Researcher: The target is an ABC-type transport auxiliary lipoprotein component domain-containing protein from Alcaligenaceae.

Target sequence: MGNAPFGVQISSPQIPESVDRPQLMVRNPAEPQVMYALNAARWAGSLSDEIGQSLSFYLAARLGALNVQNLPVVSGVLPVWAVQVNVQQFDLMPGNSATLDVVWTLKPPSGTRASWICQTRVSVPVMQKDAASVVNGQQQAIRLLANEMAQKINPGVVAADKMVQASVQTRACRQS

Starting minibinder: MSDDDDLEEIDVDVDPDATDDEIFAEAVRRARASPSPAHRRLFYTDRGSYLVVSPRDDEGAPGLRVVIPFDRRR

Predicted complex (target, then binder):
Amino acid sequence: MGNAPFGVQISSPQIPESVDRPQLMVRNPAEPQVMYALNAARWAGSLSDEIGQSLSFYLAARLGALNVQNLPVVSGVLPVWAVQVNVQQFDLMPGNSATLDVVWTLKPPSGTRASWICQTRVSVPVMQKDAASVVNGQQQAIRLLANEMAQKINPGVVAADKMVQASVQTRACRQS
Amino acid sequence: MSDDDDLEEIDVDVDPDATDDEIFAEAVRRARASPSPAHRRLFYTDRGSYLVVSPRDDEGAPGLRVVIPFDRRR
């Protein structure tokens, strides 16, 4: 339960058309330029919605904020940080890695603080070759992305993640 | 924790006229509604079985879920 005096809400993430499909789209590490569908495995909901729901959960948790992802925003009732997410890369490489690369924006409630535009790349090593393991790698990438966002909203947030081999790189951050 | 301890099995009566997409959607709905902490949910229907896999996340986040048709009978 959080004590922050604000909520967070993430607009429906934009994702690349190449992965905006019911089937899981994967790359073979030996031929990384080639992407192919796993016909025996499907996302349970739209990939964009799954990313948004997961990201909003982690972000709200890190900030102690109210997660208003699924609620209508009522002006004047609760200040809300608005988050836009544009996924540049969403790669599943079974037996190798999961990679997430996102351009994201933070807009403060009512313009009382600066907006942010940043780009974060997360790479999570995945040693198992099954679909569930590489998808869990992307889940952890979303968790690590949320840490980066939370630190921009509240620099006092300390995110002690145990993914010591994951690569997280945030760059090109600009304030308005 | 072993994979066998992390499995919920559910019998589902499906409309005999339901399409595969409708059965898929029902499995997802039930997986979302289930109070069980299991990360794997195996749905048995007259039309086949489906495995819904949720991410193994110790924070309990709603996550990237995958559905796999499963060739196993109760």

Modeller: Every gain, loss or lack of change described here, like every structure, is computed rather than measured.

Researcher: What does P62M do in the binder's loop?

Modeller: It ranks worse than the start. P62 lies against target Q53 and F57, and its backbone hydrogen-bonds to S54. The mutant cannot be placed reliably, so I can only infer that proline's rigid ring holds a useful bend that methionine does not.

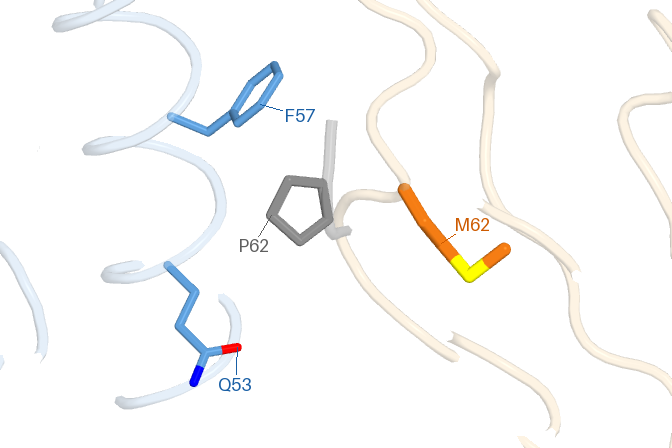
P62M near target Q53 and F57, with the old side chain gray, the new one orange and target residues blue. Only one of the repeated predictions is pictured each time, with dashes for its possible hydrogen bonds; the text counts only contacts that most of the models share.

Researcher: And R56K/E59L/L64A, in the same loop?

Modeller: Predicted affinity falls sharply. Binder L64 nestles among target I51, V135 and I142, E59 forms salt bridges with target R62 and R143, and the R56 backbone bonds to target N136. No dependable pose emerges. Losing hydrophobic bulk or the negative charge could each hurt, but their effects are not separated.

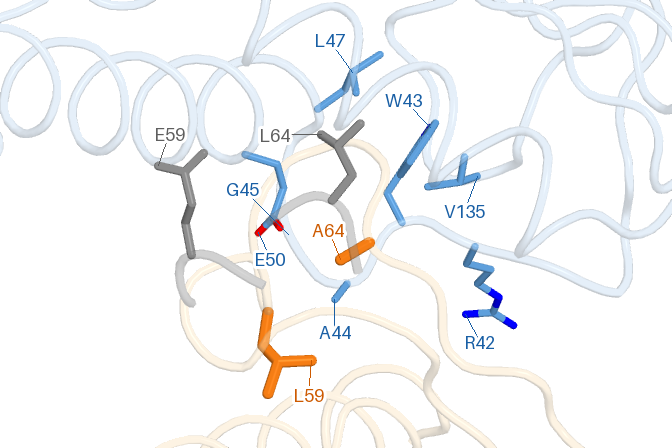
L64A and E59L overlaid on the earlier pose, with target W43, L47, E50 and V135.

Researcher: What about V66F, on the binder's fourth strand?

Modeller: It is a better predicted binder and becomes the best design so far. Valine touches target L24, A41, W43 and V135. Phenylalanine gives up A41 but reaches A131 and A132, while binder L64 gains target F90. The larger ring probably fills this hydrophobic patch more completely.

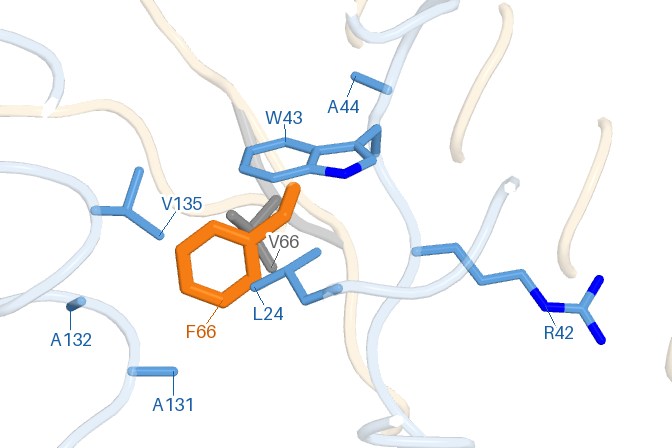
V66F among target L24, W43, A131, A132 and V135.

Researcher: How does the loop mutation H39F fare on top of that?

Modeller: It is inferior by the score. Histidine only grazes target A132, and phenylalanine finds no lasting partner. Binder P55, R56 and P62 each lose a contact, so the cost may be indirect.

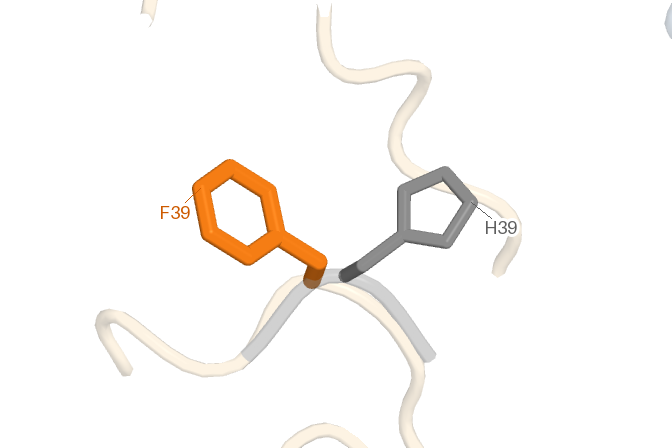
H39F, with the old binder overlaid on the new pose and no target residue near enough to draw.

Researcher: What happens with V67N, on the fourth strand?

Modeller: By the model, it is far less likely to bind. V67 pairs backbone to backbone with target R42 and rests against A44. The mutant's placement is uncertain, but asparagine is polar and favors strands less than valine, which may undermine that pairing.

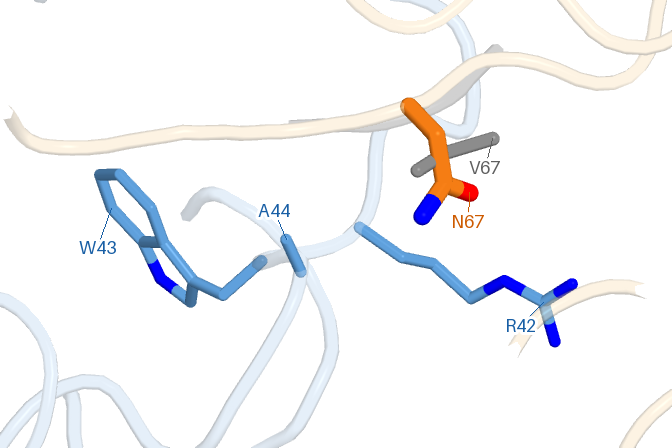
V67N beside target R42, W43 and A44.

Researcher: And D21W/E59Y/P62Q, spanning the first helix and the loop?

Modeller: That ranks far worse. It removes the acids that pair binder D21 with target R42 and binder E59 with target R62 and R143, along with the proline against target F57. With three mutations and no trustworthy pose, I cannot divide the blame.

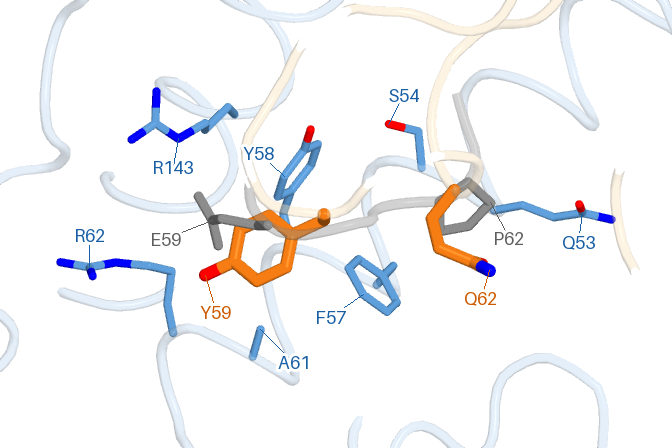
E59Y and P62Q with target Q53, F57, Y58, R62 and R143.

Researcher: What does I68E do on the fourth strand?

Modeller: Predicted affinity rises, so E68 joins F66 in the best design so far. Isoleucine sits against target A41, whereas glutamate only brushes A40 and A41. These contacts do not explain the gain.

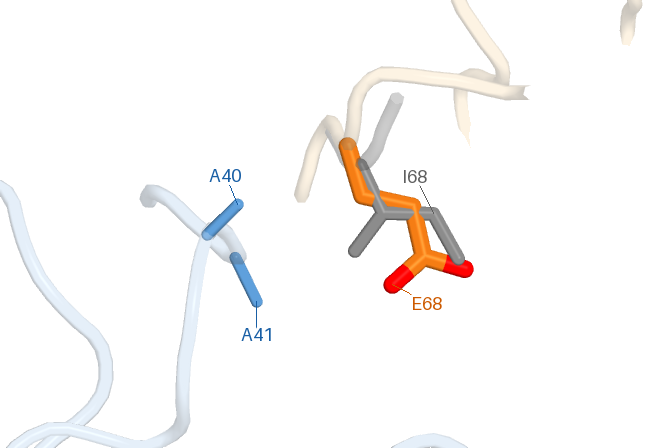
I68E next to target A40 and A41.

Researcher: How about A27L/R65P/P69Y?

Modeller: It ranks far better, and all three carry forward. On the fourth strand, Y69 keeps proline's contact with target A40 and adds a backbone hydrogen bond to it. Unlike proline, tyrosine has a backbone NH, which may extend the strand pairing. In the loop, P65 trades arginine's salt bridge and backbone bond to target E50 for packing, while still bonding to the A44 backbone. L27, in the first helix, stays off the target as alanine does. Elsewhere, binder R32 and A61 gain hydrogen bonds to target A44 and Q139, respectively. No single mutation can take the credit.

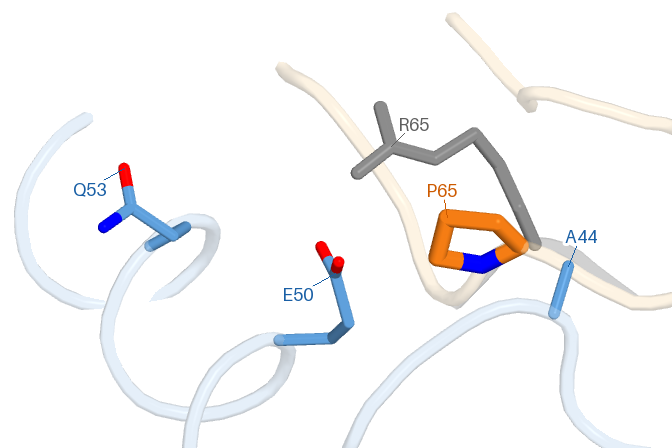
R65P with target A44, E50 and Q53.

Researcher: From there, what comes of F24I/A61D/F66L?

Modeller: It is a much poorer predicted binder. In the first helix, I24 hardly reaches target R42, which F24 leans on. In the loop, D61 keeps target F57 but loses Y58 and Q139, and on the strand L66 loses target W43. Smaller side chains, or a charge beside aromatic rings, could be responsible.

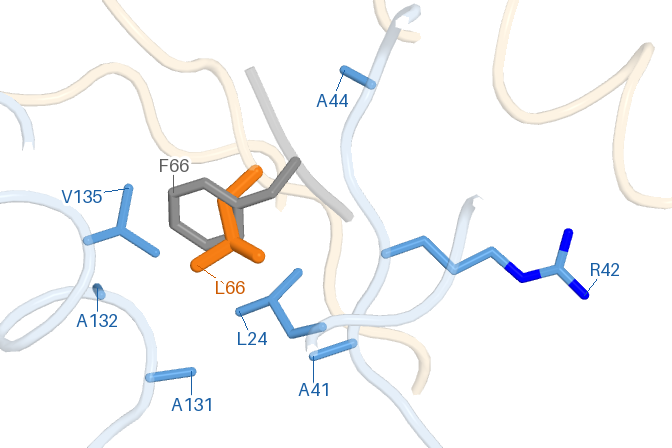
F66L near target L24, A131, A132 and V135.

Researcher: And D20E/F24V/P65Q?

Modeller: This mutant ranks worse. Both helix positions lose touch with target R42, though D20's contact is faint to begin with. Q65 retains the backbone bond to target A44 but not the packing against E50. Losing an aromatic face against arginine may matter, although F24 is never changed alone.

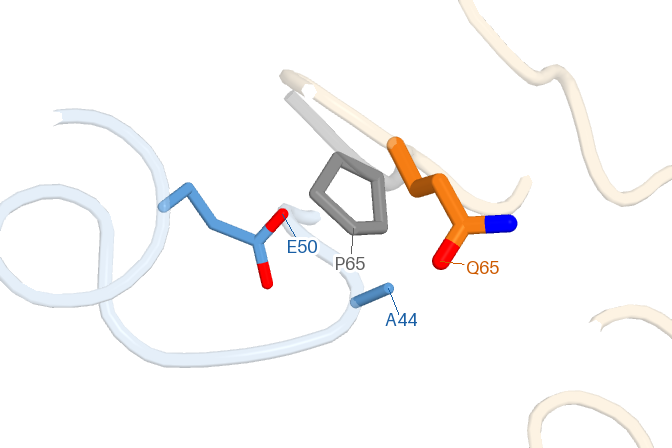
P65Q beside target A44 and E50.

Researcher: What does F66M do by itself?

Modeller: Predicted affinity falls steeply. In the best design so far, F66 touches target W43, A132 and V135. Methionine keeps the latter two and adds L24 and A131, but misses W43. A flexible chain seems a poor substitute for a flat ring here.

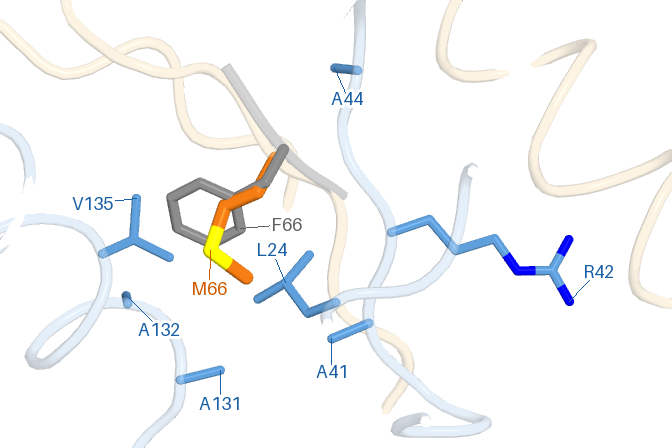
F66M among target L24, A131, A132 and V135.

Researcher: And F66A?

Modeller: It is far inferior by the score. Alanine keeps target W43 but loses A132 and V135, so touching W43 is not enough. Taken with valine and methionine, this suggests the site favors a large aromatic group spanning the patch.

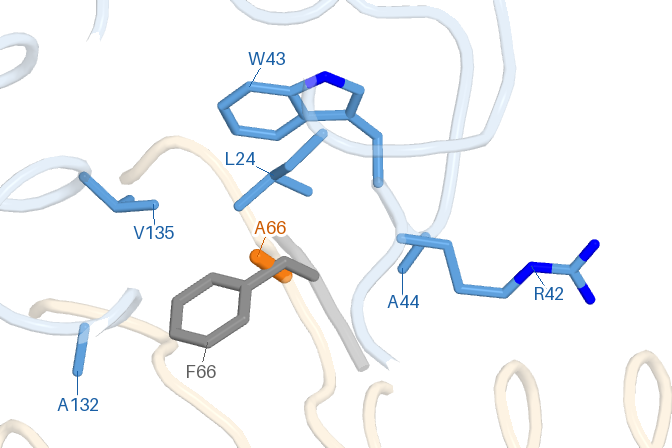
F66A with target W43, A132 and V135.

Researcher: How does D21N/L64M/Y69F compare?

Modeller: The model makes it much less likely to bind. Neutral N21 loses the salt bridge to target R42. M64 stays in the hydrophobic pocket, dropping target I51 and picking up Q138 and Q139. F69 keeps the backbone bond to target A40 without the packing. Any of these could contribute.

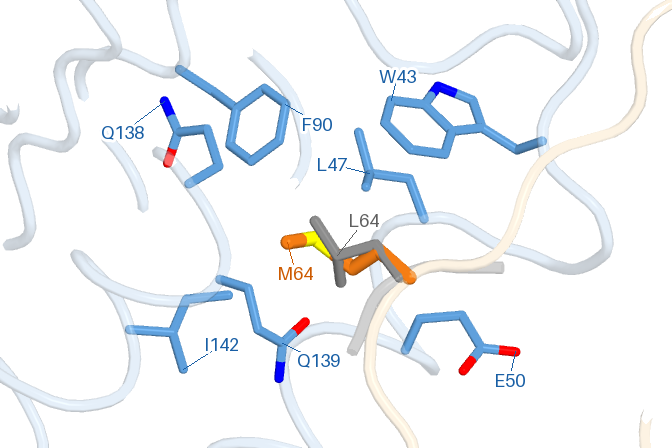
L64M surrounded by target W43, L47, F90, Q138, Q139 and I142.

Researcher: What about D57E, in the loop?

Modeller: It ranks far worse. Aspartate both hydrogen-bonds to target Y58 and lies against it, while glutamate holds no stable contact. The charge is identical, so the extra methylene probably puts the carboxylate out of position.

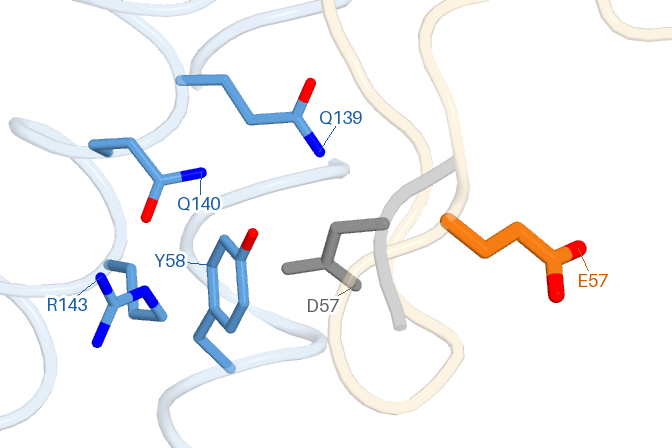
D57E near target Y58, Q139 and R143.

Researcher: What is the effect of P62L?

Modeller: Predicted affinity falls a long way. Proline's contact with target F57 and backbone bond to S54 disappear, and the leucine backbone bonds to Q139 instead. As with methionine, I infer that a hydrophobic side chain cannot replace the shape proline gives this loop.

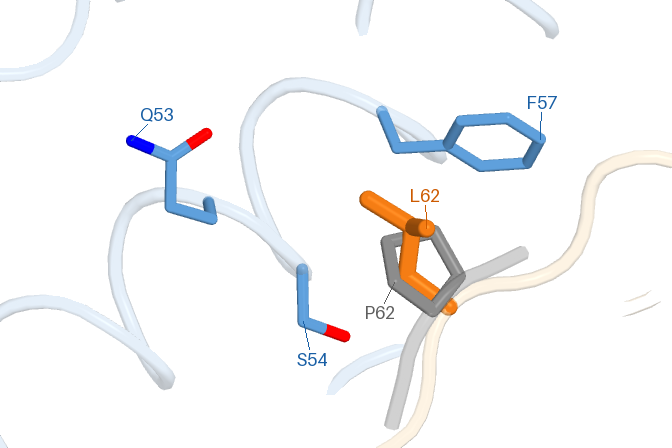
P62L with target Q53, S54 and F57.

Researcher: And P65V?

Modeller: It ranks about the same, so proline stays. Valine preserves the backbone bond to target A44, settles against that residue and swaps packing on E50 for a backbone hydrogen bond. The ring appears dispensable here. Binder A61 also loses its bond to target Q139, so that loss alone is unlikely to explain the poorer mutants that share it.

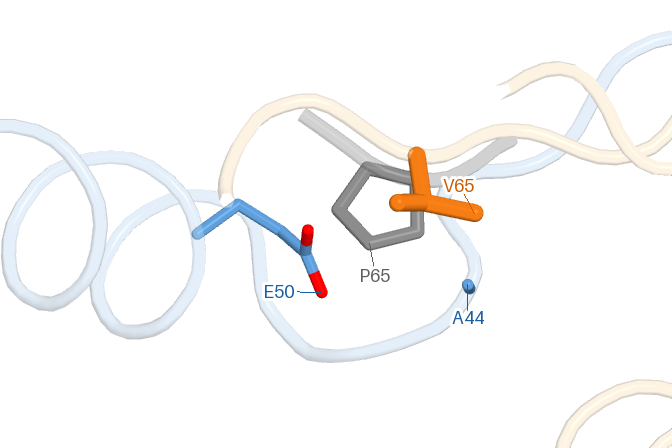
P65V beside target A44 and E50.

Researcher: How does D57M/P62F/P65Y fare?

Modeller: It is a far poorer predicted binder. M57 only skims target Y58 and Q139, without aspartate's hydrogen bond. F62 touches target F57 but loses S54, while Y65 keeps the backbone bond to A44. Binder E59 also loses its salt bridge to target R62. This fits the sensitivity of positions 57 and 62, without isolating either.

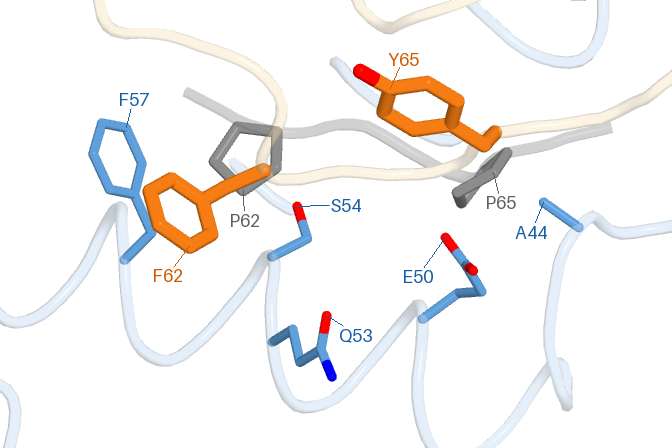
P62F and P65Y with target A44, E50, S54 and F57.

Researcher: Which design is best overall?

Modeller: The one carrying A27L/R65P/V66F/I68E/P69Y, which ranks far better than the start and has a confidently predicted interface.

Its sequence: MSDDDDLEEIDVDVDPDATDDEIFAELVRRARASPSPAHRRLFYTDRGSYLVVSPRDDEGAPGLPFVEYFDRRR

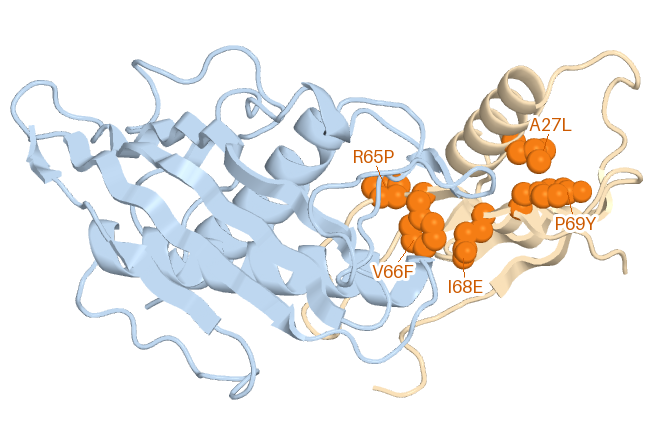
The final complex, with the target pale blue, the binder pale orange and side chains that differ from the start as orange spheres.

Researcher: So what does this target want from a binder?

Modeller: The predictions favor two hydrophobic anchors. The better supported is phenylalanine at binder position 66, spanning target W43, A132 and V135. The other is leucine at 64, among target W43, L47, I51, F90 and I142, though it is only changed alongside other residues.

Around these, they favor backbone pairing from binder 65, 67 and 69 to target A44, R42 and A40. Proline or valine suits 65, valine suits 67, and tyrosine supplies the bond at 69. Glutamate is preferred to isoleucine at 68, for unclear reasons.

In the loop, they favor a short aspartate at 57 for target Y58 and proline at 62 for target S54 and F57. Binder D21 and F24 against target R42, and E59 against target R62, also look worth keeping, on evidence from combined mutations.

They disfavor smaller or flexible side chains at 66, asparagine at 67, phenylalanine at 39, a longer acid at 57 and replacing the proline at 62.